User: The target is a response regulator receiver domain-containing protein from Terriglobus.

Target sequence: MSILRLDGDSAFPPPPHDAVAQFSERSAPRRRRVLVVDDERLITDTVVQILNIHGYDAFGAYSANEAMKLAENFHPDFLLSDVMMPGTNGIELAVAVQEMLPTVQVLLFSGQAGTSQLIENRNLPFALEAKPIHPDKLIKTLENLGRRRR

Starting binder: NSSSNSSSSKDEKLYAVLMLLYMFLSGGGKKPLTKKEFKEIFKKSKSARELFKLLRKKFKDDKEYESYYEEVDKMNDEDFEEAYEILKKIIKRQ

A model of the two together, with the target as the first chain:
């Protein structure tokens, strides 16, 4: 079965068919790409490894500047960012990345009360989770965000 | 099927290790481990098992971590050393 938007693997009716399957240097859908952003390097790198073993293609950045540079070249499907970072915060980072990559799905993490209201008051389309987020919940949240594209 | 099952089981064990590390560092327990404290404990350890024994001793009264310690206790030495190599790469980049 080939689908076009999943890299052509599931959205189309299967033909009778296998002649189509064999043109496939695109034999597997690409893994969903995740840019993880947190100025705490150990946390960032640990989350990247967790995501990689769950079938994502994850890269870490440790500042908003670094994240912007990676997003330009990496073209992530998901941006996972801490809100509180030195310099440009994660909300402003997410706005900038979404302007560059309008289809990116954003998940923000905050330990501060009131972050949810800031996002709501600006009508920003960003999901928000309280820190610390259990990794099982992180994975489920990403699966749910990805499902909105089907 | 058996290779799929094997791979799944190994990933579950690696996940338990990474998840414990994340929870120690991010404050998922009652008292988050500082980066300095973690590096001190890491330098004292001679293996992944020793590292997690030292971390466990520091947080022994935190029952939120109990199921993860149980999963780590089931790991054989080969699985531990593989997870430890990943931890070393993460720590070396600091």

Model: All structures and binding effects here are inferred by computation, not observed.

User: The first round is S26E. Binder S26 grazes target I43 and P132. Where does the variant land relative to the reference, our best design so far?

Model: On par in the predictions, so the start remains the reference. E26 rests against I43 but nears the target's negative D38, and these effects may cancel.

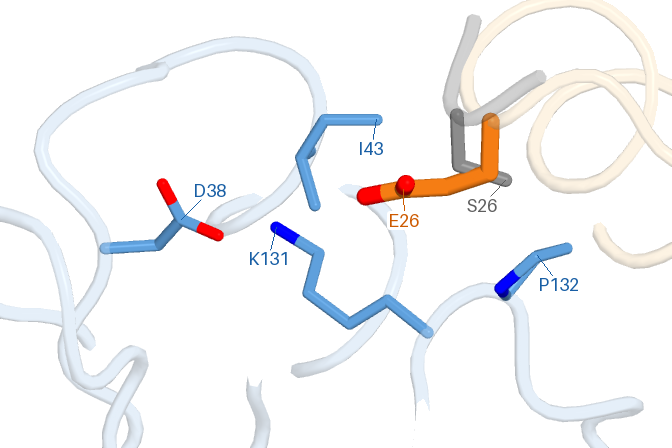
S26E near target D38, I43 and P132, with the old side chain gray, the new one orange and target residues blue. Dashes in these pictures mark polar contacts in a single prediction; a bond that most other predictions lack is treated as absent in the text.

User: Next is Y22L+T34S+K35A. Y22, in the binder's first helix, contacts target I43, V47 and P135 and hydrogen-bonds to I133's backbone. T34 has no lasting contact, and K35 brushes L42. Is binding tightened or loosened?

Model: Loosened, the model suggests, and no reliable pose emerges. Losing the tyrosine is a plausible cause, but it isn't tested alone here.

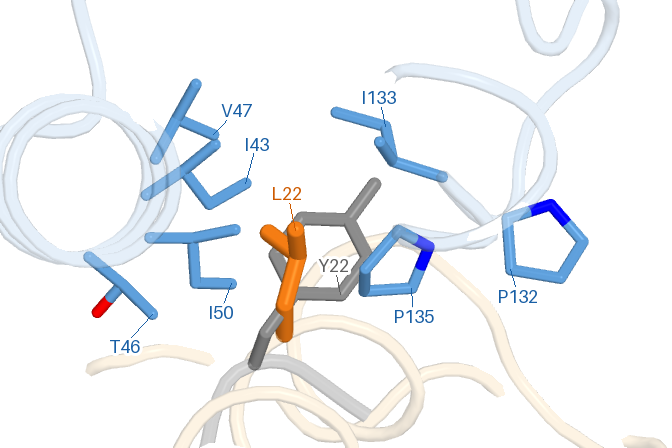
Y22L beside target I43, V47, I133 and P135.

User: In L18I+Y68L+Q94Y, binder L18 lies against target T46, Q49 and I50, Y68 hydrogen-bonds to H134, and Q94 meets R41 and L42. Does the binder hold on any differently?

Model: Yes, it is predicted to lose hold badly. With the pose uncertain and every mutation at the interface, blame can't be assigned.

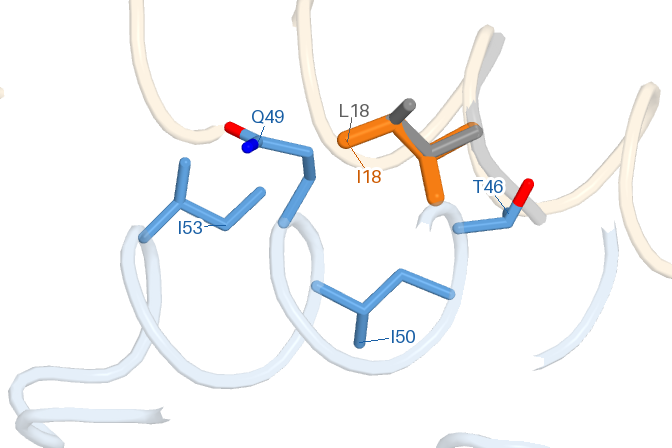
L18I, overlaid on the earlier pose, near target T46, Q49 and I50.

User: Binder M19, in the first helix, touches target H134 and P135. Rate M19K: helps, hurts, or neutral?

Model: It helps, by prediction, and becomes the reference. K19 keeps the P135 contact and forms a salt bridge with D136, though Y22's hydrogen bond to I133 goes. Lysine probably suits this spot because its chain covers the proline while its charged tip reaches the acid.

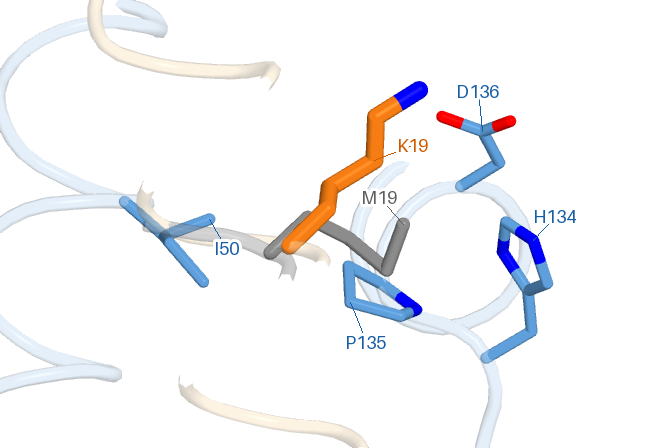
M19K with target H134, P135 and D136.

User: Now L14I+L21N+Y68E. Binder L14 touches target I53, L21 skims T46, and Y68 bonds to H134. What is the net effect on binding?

Model: No net effect is predicted, so the reference stands. N21 hydrogen-bonds to T46 and E68 to H134, but I14 slips off I53 and E68 approaches the like-charged D136. Gains and losses may balance.

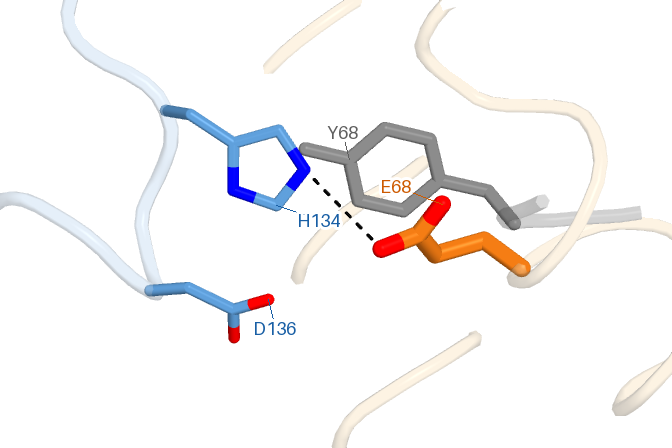
Y68E near target H134 and D136, with the old binder overlaid on the new pose.

User: I90, in the binder's fifth helix, rests against target D45 and Q49. Imagine a version differing only by I90Y. How would its affinity compare?

Model: Its predicted affinity is lower. Y90 keeps those contacts and adds a hydrogen bond to Q49, but binder I86 loses Q49. The bulkier ring may disturb the helix's fit.

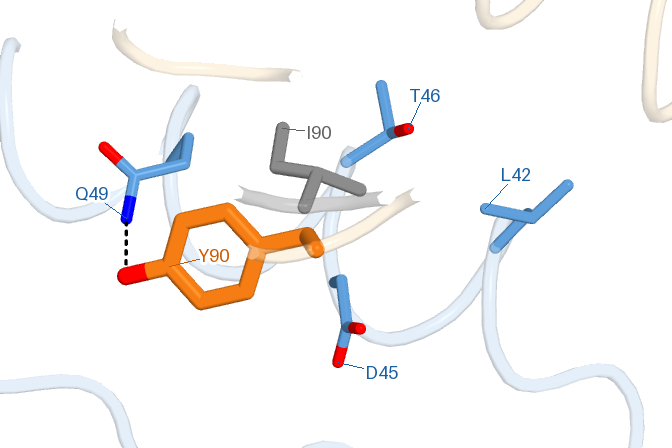
I90Y beside target L42, D45, T46 and Q49.

User: In F38L+E64A+K88R, binder F38 sits against target L42, while E64 and K88 make no lasting contact. Where does this land?

Model: Above the reference in the predictions, so all three carry forward. L38 still meets L42, A64 and R88 stay off the target, and binder M23 gains P135. These contacts don't clearly explain the improvement.

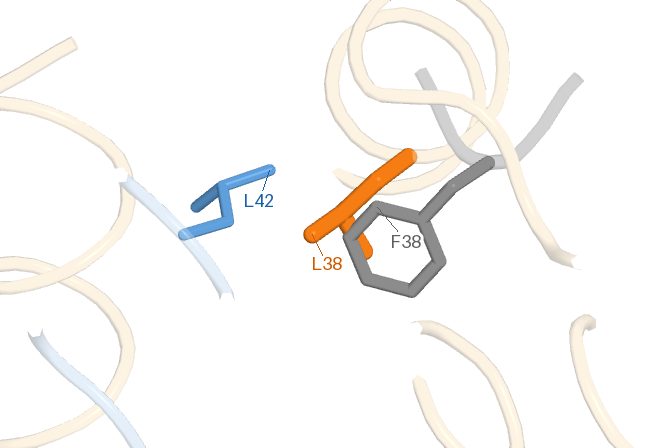
F38L next to target L42.

User: Take Y22L+M23W+R93K. Binder Y22 contacts target V47, I133 and P135, M23 contacts P132 and P135, and R93 forms a salt bridge with D45. Tightened or loosened?

Model: Greatly loosened, by the look of the model. L22 still finds hydrophobic partners and W23 meets P132 and H134, but K93 leaves D45, L38 leaves L42, and Y68's bond to H134 breaks. The damage may be shared.

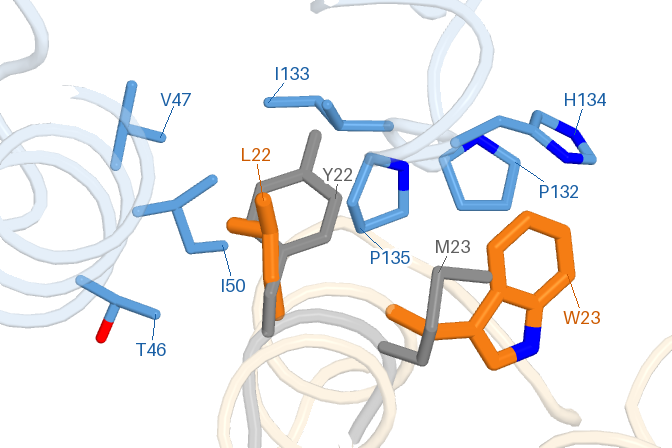
Y22L and M23W near target V47, I50 and the P132–P135 stretch.

User: With M23W+S26Q+R93K, the binder's M23 and R93 start as before, and S26 grazes target I43 and P132. Does it hold on differently?

Model: Yes, the computed hold weakens, so the reference stays. W23 spans P132 to H134 and Q26 hydrogen-bonds to I133's backbone, but K93 again misses D45. That lost salt bridge may outweigh the gains.

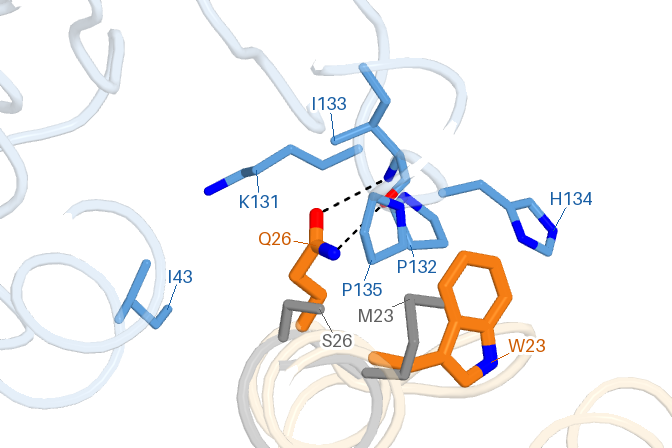
M23W and S26Q near target I43, P132, I133 and H134.

User: In L14I+P32K+Y68F, binder L14 touches target I53, the loop residue P32 has no steady partner, and Y68 bonds to H134. Helps, hurts, or neutral?

Model: It is predicted to help and becomes the reference. I14 keeps I53, F68 stays against H134 without the hydrogen bond, and K32 forms a salt bridge with E40. That charge pair is a likely contributor, though it isn't isolated.

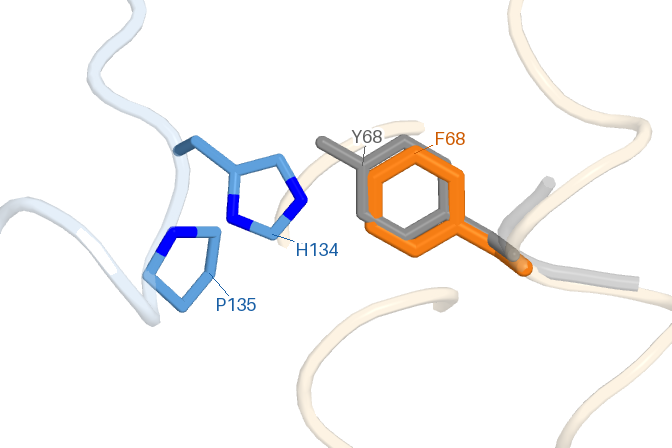
Y68F with target H134 and P135.

User: Next, K19L+K35Y+K89R. Binder K19 touches target P135 and pairs with D136, K35 touches L42, and K89 has no steady contact. What is the net effect?

Model: A large predicted loss of binding, with no dependable pose. Leucine cannot pair with D136, which may matter, but the other mutations could contribute.

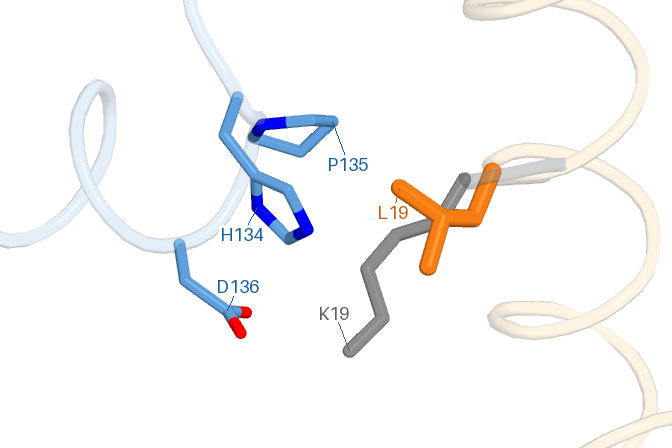
K19L near target H134, P135 and D136.

User: Imagine K19Y+L21S+R93K. Binder K19 pairs with target D136, L21 touches T46, and R93 bonds to D45 and Y62. How would affinity compare?

Model: Expected affinity is far lower, and the pose is unresolved. Position 19 again loses its charge, which fits a role for the D136 pairing without proving it.

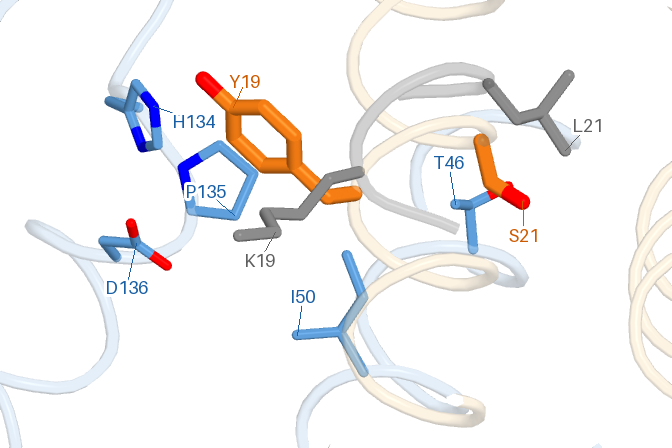
K19Y and L21S, overlaid on the earlier pose, near target T46, P135 and D136.

User: In D11W+L18S+I90H, binder D11 brushes target I53, L18 lies against Q49 and I50, and I90 against D45, T46 and Q49. Where does it land?

Model: Far below the reference in the predictions, without a trustworthy pose. Making positions 18 and 90 polar may remove useful packing against the target's helix, though the added tryptophan could also interfere.

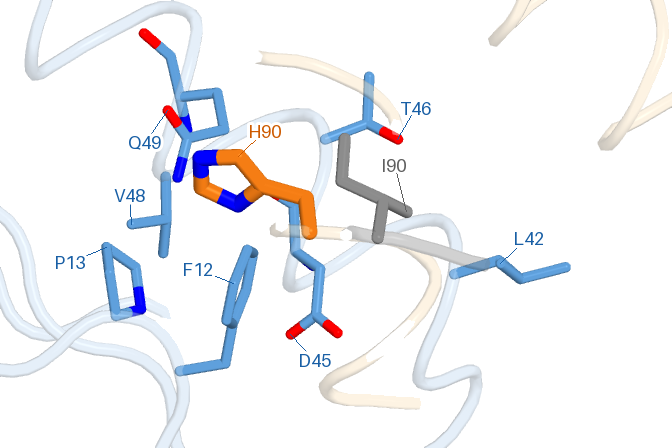
I90H, overlaid on the earlier pose, near target D45, T46 and Q49.

User: Consider Y15A+M23W+R93K. Binder Y15 contacts target I50, I53, H54 and P135, with hydrogen bonds to P135 and D136. M23 skims I133 and P135, and R93 bonds to D45 and Y62. Tightened or loosened?

Model: Tightened, according to the model, making this the reference. A15 only grazes I53 and H54, but K19 and Y22 now reach I50, and Y22 regains its bond to I133. W23 covers P132 through P135, and this time K93 keeps D45 and Y62.

Removing the large tyrosine may let the first helix settle differently. But M23W+R93K appeared in losing variants with other partners and an earlier reference, so no single mutation earns the credit.

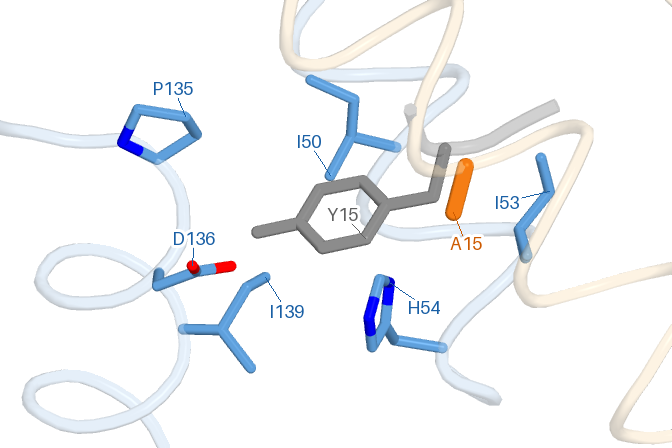
Y15A near target I50, I53, H54, P135 and D136.

User: Binder Y22 now contacts target I43, V47, I50, I133 and P135 and bonds to I133's backbone. With Y22L alone, does the binder hold on differently?

Model: Yes, it is predicted to lose hold, and the reference stays. L22 retains most of those neighbors but loses I43 and the hydrogen bond, while W23 leaves P135. Leucine probably fills this hydrophobic patch less well, consistent with both earlier Y22L variants.

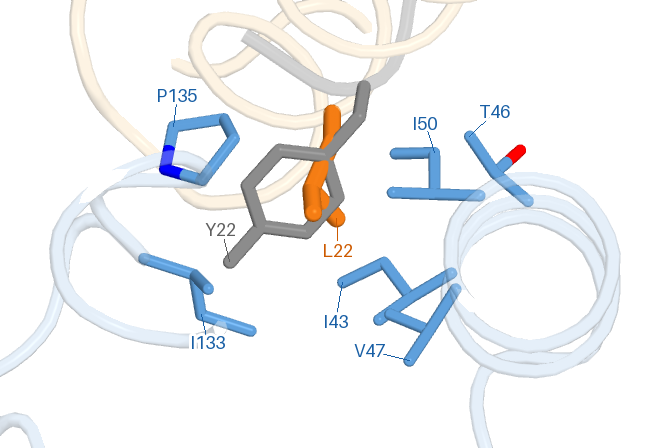
Y22L among target I43, V47, I50, I133 and P135.

User: Which design is best overall?

Model: The Y15A+M23W+R93K variant, which also carries M19K, F38L+E64A+K88R and L14I+P32K+Y68F. It is predicted to bind far better than the start, with a confidently modelled interface.

Final binder: NSSSNSSSSKDEKIAAVLKLLYWFLSGGGKKKLTKKELKEIFKKSKSARELFKLLRKKFKDDKAYESFYEEVDKMNDEDFEEAYEILRKIIKKQ

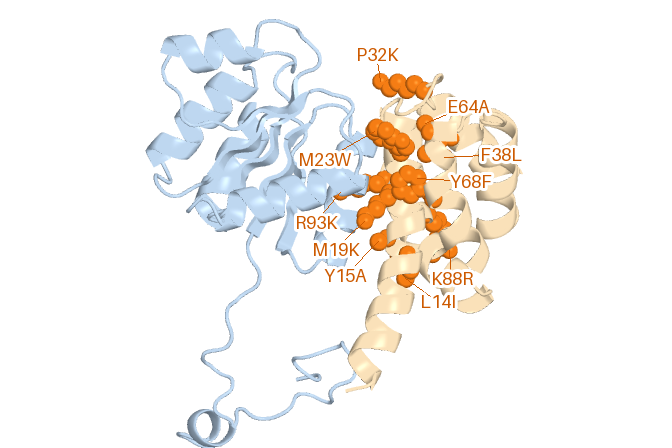
The final complex, with the target pale blue, the binder pale orange and side chains that differ from the start as orange spheres.

User: What does this target want from a binder?

Model: The predictions favor a hydrophobic center flanked by positive charges. The best-isolated preferences are binder Y22 over leucine on the target's I43, V47, I50 and I133 patch, K19 over methionine beside D136, and I90 over tyrosine against D45 and Q49.

Evidence from combined mutations supports W23 and F68 along the target's P132–P135 stretch, L18 against Q49 and I50, and L38 against L42. It also supports K32 facing E40, and arginine or lysine at 93 provided it reaches D45. Position 15 can be small, at least alongside W23 and K93.

The predictions discourage shrinking Y22, uncharging K19, enlarging I90, or making positions 18 and 90 polar together. Variants with acids near target D38 or D136 bring no computed gain, and an extra hydrogen bond doesn't guarantee one.